# Designing a minibinder for a lactose/cellobiose transporter IIA subunit

The target is subunit IIA of a PTS lactose/cellobiose transporter from Eubacteriales, part of a bacterial sugar uptake system.

Target sequence: MAELLYCDDDEIVQVAMQIIIESGEARKSIAQALDFIAVFDFENARLQISEANQHICKAHNAQTARMQAEISQANPFTPSILFNHAQDTLMTVMSEIHLTEKHLTVFENFYKLLPAKEEK

Starting binder, 63 residues: DEFDKYDYLEDLIDLFKEAQKKFKEAVEEVKKKGKKGEKELKRAGRVLKYVMRTLYKAIVFLF

Computed backbone of the complex, before any changes:
């Protein structure tokens, strides 16, 4: 697979794979954040959301740089199904992060309304 | 360093403006070169449509 990625369209395939991989890493962090929310560990949930955002930031920057290069170059424009998939994945994960942030807010606010627990 | 969907949208709007500029430049080249400039005009048009579609998707997915 990696050797095939160094063919004529090597750069666009490499960027698409970078976006997909970073989006996948963000999804792993989101899954961990949701697990922490489920046990009311909101501090570690925030840390995992921050990790997800860092991965999405890398994917965002890679997409922007590749699209800028496409606008600037003179070579024939050939649509890439893989790159389109990468962009859709990125946007989907951005939406998942946003929803996870809302879950944290809702459950943290609900948790704050619970009475203090007695020391055993 | 933190992701912001408004920064993502702004980058796409900036890319759209650059693609429009390239399209306008290609139109001027057709005026100068005639048929020799048409290949670049077609390319610039395809890229502009692609960037517009990406911007549209970002609005639908995120807003």
């Amino acid at each position: 697979m990696a050797e095939l990625l160094y063919c004529d369209d090597d750069e666009i395939v490499q960027v698409a794979m970078q976006i997909i991989i970073e989006s996948g890493e963000a999804r792993k962090s989101i899954a961990q954040a949701l697990d922490f929310i489920a046990v009311f560990d909101f501090e570690n949930a925030r840390l995992q959301i921050s990790e997800a955002n860092q991965h999405i930031c890398k994917a965002h920057n890679a997409q922007t740089a590749r699209m800028q290069a496409e606008i600037s170059q003179a070579n024939p424009f050939t649509p890439s199904i893989l790159f389109n998939h990468a962009q859709d994945t990125l946007m989907t994960v951005m939406s998942e992060i946003h929803l996870t942030e809302k879950h944290l807010t809702v459950f943290e606010n609900f948790y704050k309304l619970l009475p203090a627990k007695e020391e055993k | 360093d933190e992701f912001d969907k408004y920064d993502y949208l702004e980058d796409l709007i900036d890319l759209f403006k650059e693609a429009q500029k390239k399209f306008k430049e290609a139109v001027e080249e057709v005026k100068k070169k005639g048929k020799k400039g048409e290949k670049e005009l077609k390319r610039a048009g395809r890229v502009l449509k692609y960037v517009m579609r990406t911007l549209y998707k970002a609005i639908v997915f995120l807003f």

The site spans two helical stretches of the target, roughly S50–I71 and F83–S95, and the loop between them. The binder faces it with two helices and an N-terminal loop. Each mutant is built from, and compared with, the best design so far, called the working design. All structures and binding effects here are computed, not measured in a laboratory.

## 1. Y8R and E18L

With Y8R and E18L, predicted binding is reduced. In the binder's first helix, Y8 lies against target H60, L90, M91 and M94 and hydrogen-bonds to Q63. Arginine reaches only H60, while L18 keeps the contact with target I71. Lost nonpolar coverage is a plausible cause.

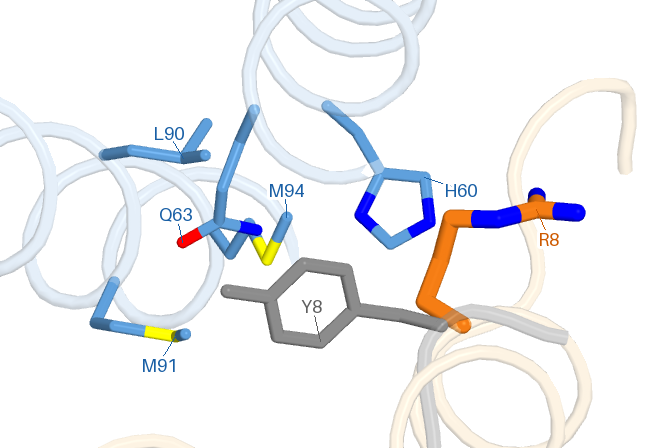
Y8R beside target H60, Q63, L90, M91 and M94, with the old side chain gray, the new one orange and target residues blue. Each close-up shows one of several predicted models, with close polar atoms joined by dashes; the text counts only contacts that most of the models share.

## 2. D11E and L62F

This mutant scores far below the working design. The longer E11 loses aspartate's hydrogen bond to target H60. In the second helix, F62 touches target M91 as well as M94, but binder A58 loses M91. Binder E2 also approaches target E101, a possible repulsion.

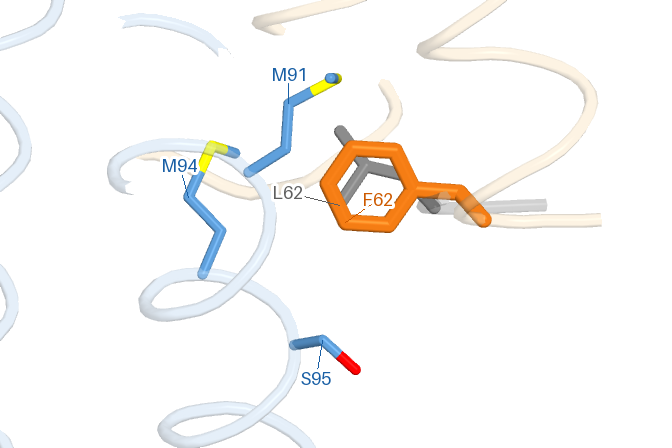
L62F with target M91, M94 and S95.

## 3. L15I and F61G

Together, L15I and F61G are predicted to weaken binding sharply. L15 spans target T64, M67, Q68 and I71, whereas beta-branched isoleucine reaches only T64 and M67. G61 removes the ring covering target M91 and may also loosen the helix.

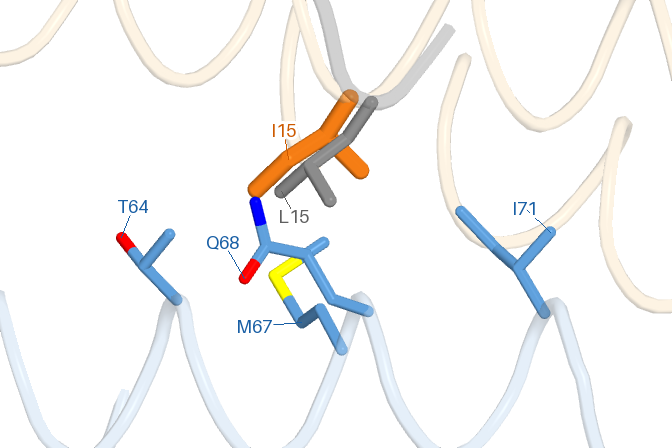
L15I with target T64, M67, Q68 and I71.

## 4. F3M and T54A

F3M with T54A is expected to hurt. Binder F3 rests on target N53, I56 and M94, but methionine shifts to C57 and H60. A54 only grazes target M67, and binder Y50 loses its M67 contact and its hydrogen bond to Q87. Both edits trim side chains that seem to fill useful space.

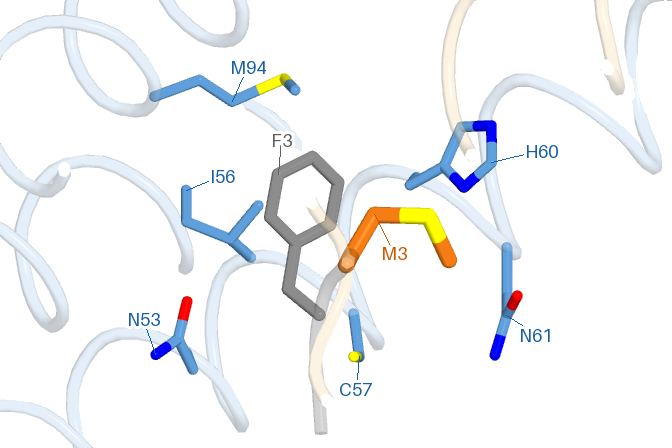
F3M with target N53, I56, C57, H60 and M94.

## 5. F3V and Y8T

Predicted binding is greatly reduced by F3V and Y8T. V3 leaves target I56 and M94 for C57 and H60, while T8 retains only H60 and M94. Farther away, binder R43 loses its salt bridge to target E70. Short, branched side chains probably cannot replace both rings.

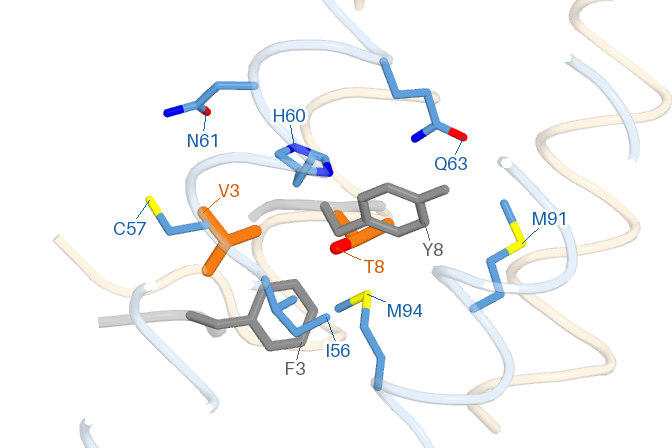
Y8T and F3V with target I56, C57, H60, Q63, M91 and M94.

## 6. D7Q and K57Y

These edits are predicted to be highly damaging, and the complex cannot be modelled reliably. Binder D7 only brushes target H60, but K57 forms a salt bridge with target D88 and lies along M91. Tyrosine cannot supply that charge, making K57Y the likelier culprit.

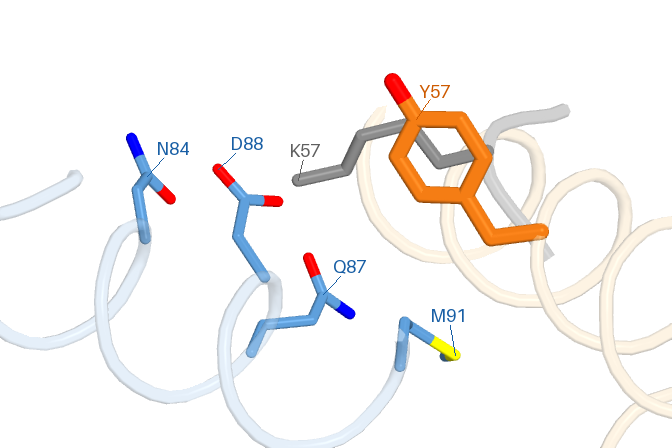
K57Y with target N84, Q87, D88 and M91.

## 7. D11P and L62K

The D11P/L62K mutant scores far below the working design. Proline forfeits the hydrogen bond to target H60 and may distort the first helix. Charged K62 gives up leucine's nonpolar contact with target M94, and binder Y8 slips away from Q63 and L90.

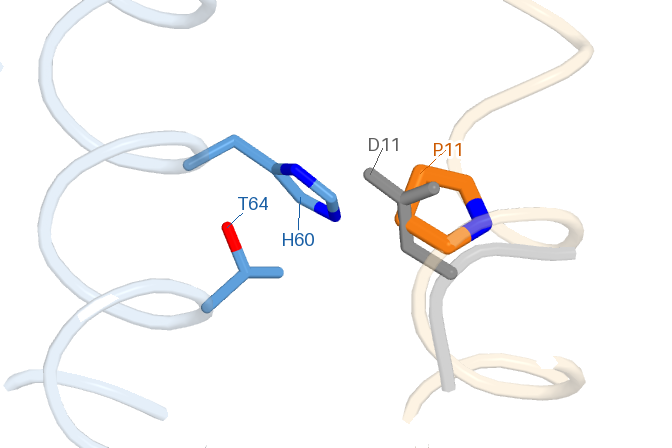
D11P with target H60 and T64.

## 8. D7E and K22Q

D7E and K22Q are predicted to weaken binding greatly, leaving the binder's placement uncertain. Both residues are peripheral: D7 skims target H60, and K22 skims I71 and S72. Such light contacts do not explain the loss.

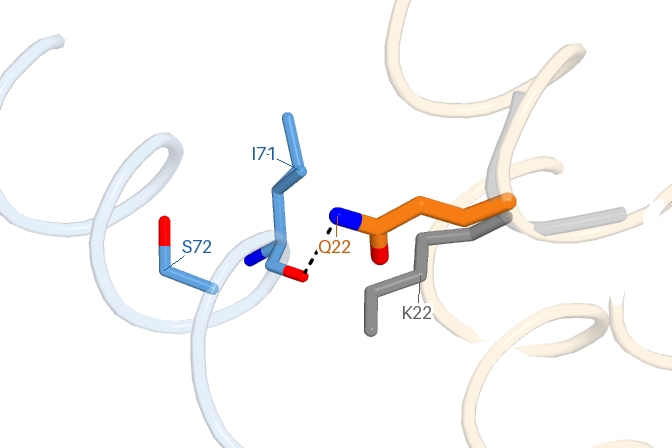
K22Q with target I71 and S72.

## 9. Y8L and Y50W

With Y8L and Y50W, predicted binding is improved, and this becomes the working design. W50 keeps tyrosine's contacts with target M67, F77 and F83 and adds E70, so the larger ring appears to suit this largely nonpolar patch. Binder T54 now hydrogen-bonds to target Q87 in place of Y50.

L8 touches only target H60 and M94, while binder F3 gains C57 and H60. T8 had the same reach in a mutant that fared badly, so leucine's greater hydrophobicity or the accompanying edits may make the difference.

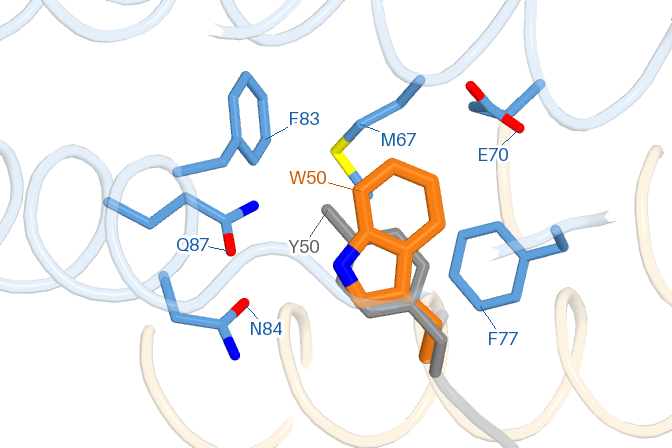
Y50W with target M67, E70, F77, F83, N84 and Q87.

## 10. L12G and A58E

This pair is expected to hurt substantially. G12 abandons target M67, and binder V51 loses it too. E58 gains a hydrogen bond to target Q63 but puts a charge against M91. The new bond probably cannot repay a cavity and a partly buried carboxylate.

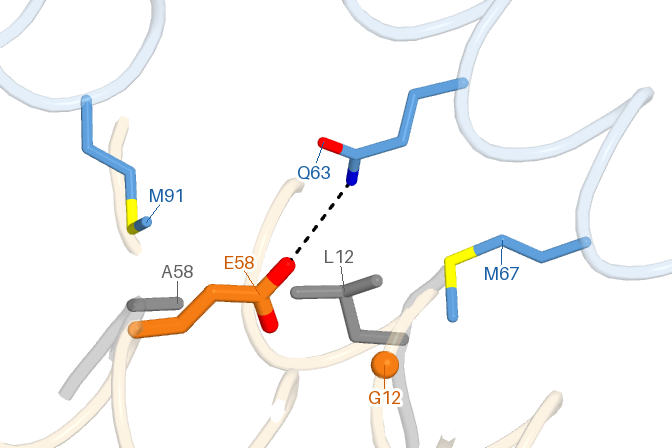
A58E and L12G with target Q63, M67 and M91.

## 11. R43A and R46K

Predicted binding is reduced with R43A and R46K. Binder R43 lies along the target loop, pairs with E70 and hydrogen-bonds to the backbone of E70, Q73 and N75. Alanine merely grazes the loop. K46 preserves the contact with target F77, which points toward R43A as the cause.

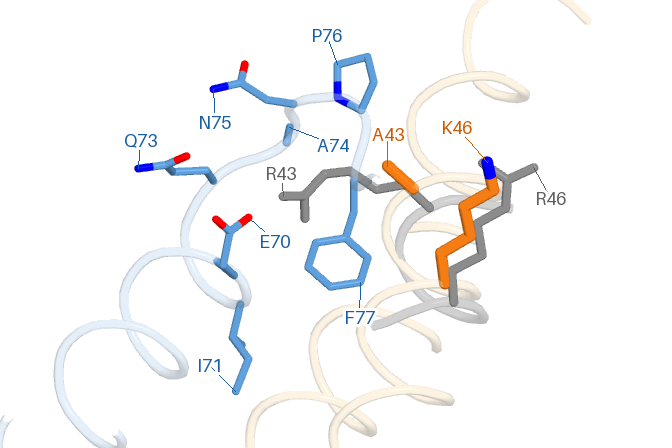
R43A and R46K with target E70, I71 and the Q73–F77 loop.

## 12. F3L and E18K

This mutant scores below the working design. L3 meets the same target residues as F3: I56, C57, H60 and M94. K18 keeps the hydrogen bond to target Q68 and also touches I71. No contact is lost, so the reason is unclear.

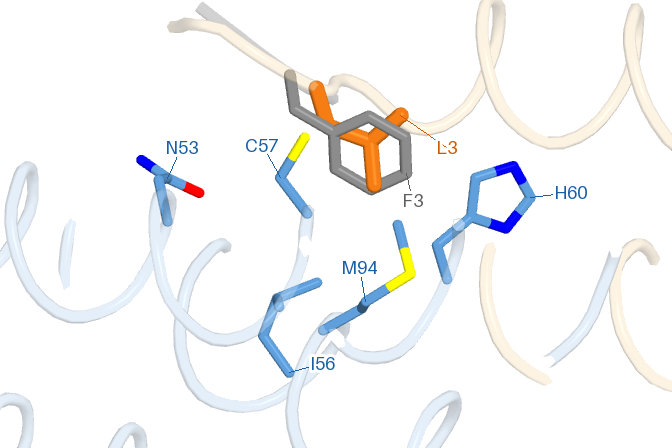
F3L with target N53, I56, C57, H60 and M94.

## 13. L15F and L62V

L15F with L62V is predicted to be very damaging, and no dependable binding arrangement emerges. Phenylalanine may crowd the space L15 fills between target T64 and I71. Valine may fall short of target M94 and S95, which L62 reaches.

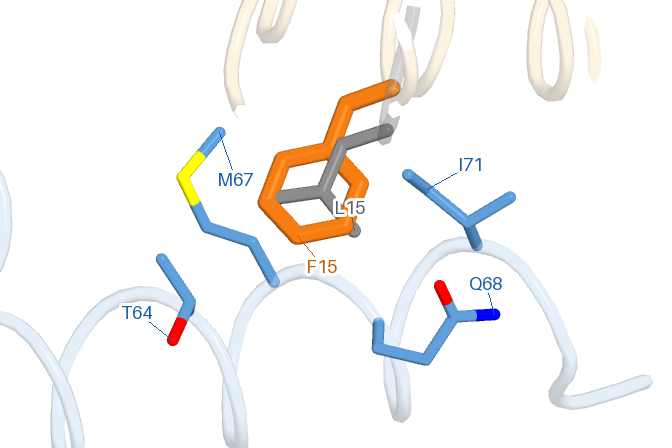
L15F with target T64, M67, Q68 and I71.

## 14. L15Y and R43Y

Predicted binding is sharply reduced by L15Y and R43Y, with no trustworthy model of the complex. Another ring replaces leucine beside target M67 and I71, and Y43 lacks the charged group that grips the target loop. Either edit could be responsible.

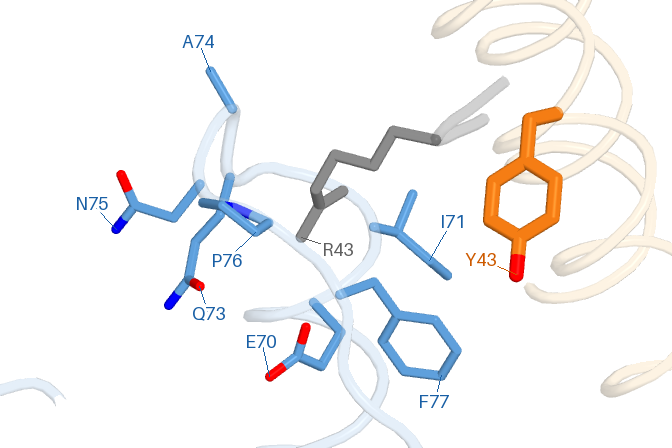
R43Y, laid onto the earlier design's pose, with target E70, I71 and the Q73–F77 loop.

## 15. D4S and K17E

D4S and K17E are predicted to strengthen binding, and both enter the working design. Binder position 4 only brushes target M94 before and after, and position 17 makes no lasting target contact. The interface does not explain the gain, though an effect on the binder's own fold is possible.

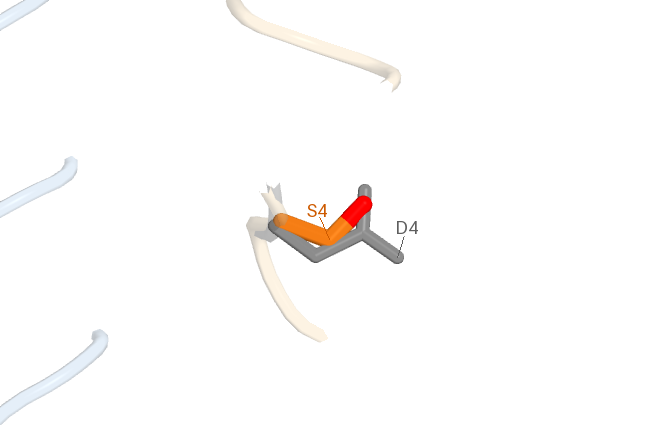
D4S, with no target residue close enough to be drawn.

## 16. D1S and D7F

These edits are expected to hurt. S1 makes faint new contacts, including target N53 and E101, while F7 still only skims H60. Binder E2 loses its hydrogen bonds to target S50 and N53, and F3 loses I56, suggesting that the N-terminal loop is displaced.

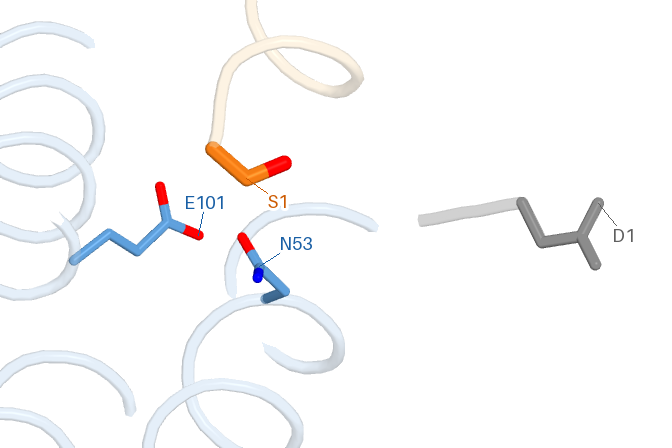
D1S, with the old binder laid onto the new pose, beside target N53 and E101.

## 17. L8Y and E18Q

L8Y with E18Q scores below the working design. Y8 recovers target Q63, L90 and M91, and Q18 keeps glutamate's contacts with Q68 and I71. Binder W50 gains a hydrogen bond to target N84, but T54 loses its bond to Q87. Wider contact does not guarantee better predicted binding.

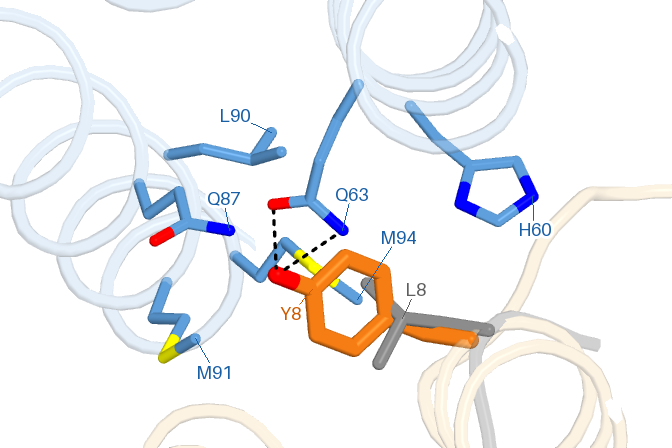
L8Y with target H60, Q63, Q87, L90, M91 and M94.

## 18. L8Y and Q20K

This combination is predicted to weaken binding. Binder position 20 stays clear of the target. Y8 again spreads to target Q63, L90 and M91, and T54 again loses its hydrogen bond to Q87. The repetition suggests that leucine fits better alongside W50, although L8Y is never tested alone.

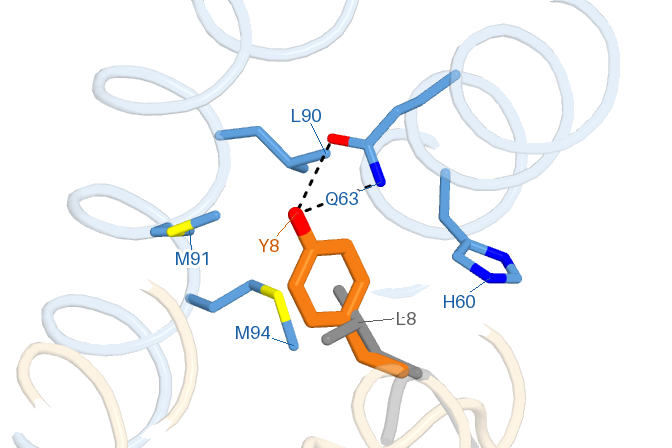
L8Y with target H60, Q63, L90, M91 and M94.

## The final design and what the target wants

The best design is mutant 15, carrying D4S, Y8L, K17E and Y50W. It scores above the start, and its interface is modelled with confidence.

Final sequence: DEFSKYDLLEDLIDLFEEAQKKFKEAVEEVKKKGKKGEKELKRAGRVLKWVMRTLYKAIVFLF

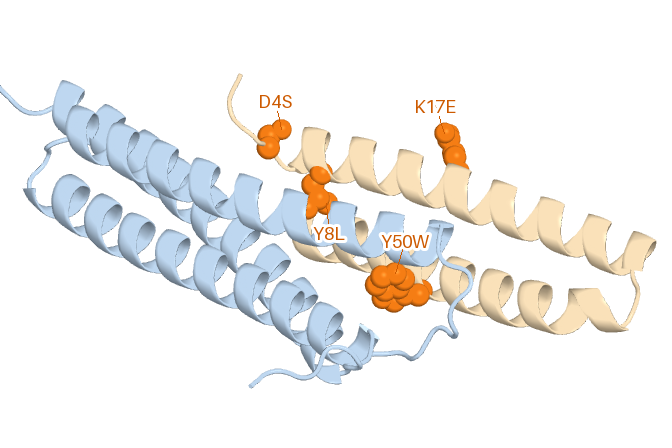
The final complex, with the target pale blue, the binder pale orange and side chains that differ from the start as orange spheres.

Every mutant pairs two edits, so preferences at single positions are inferences. The predictions favor well-fitted nonpolar side chains along the interface. Binder L12, L15, A19, V47 and V51 cover target M67 and I71, with W50 against M67, F77 and F83. Toward the other end, binder F3, L8 and L62 surround target M94, while A58 and F61 meet M91.

They also favor keeping the polar anchors: binder R43 on the target loop's backbone, K57 against D88, D11 against H60, T54 against Q87, and E2 against S50 and N53. S4 and E17 are worth retaining together, though their role is unexplained.

The changes to avoid, on these predictions, are glycine or proline at helical contact positions, rings or beta-branching at binder position 15, smaller side chains at 3, and new charges at 8, 58 or 62, beside the target's methionines.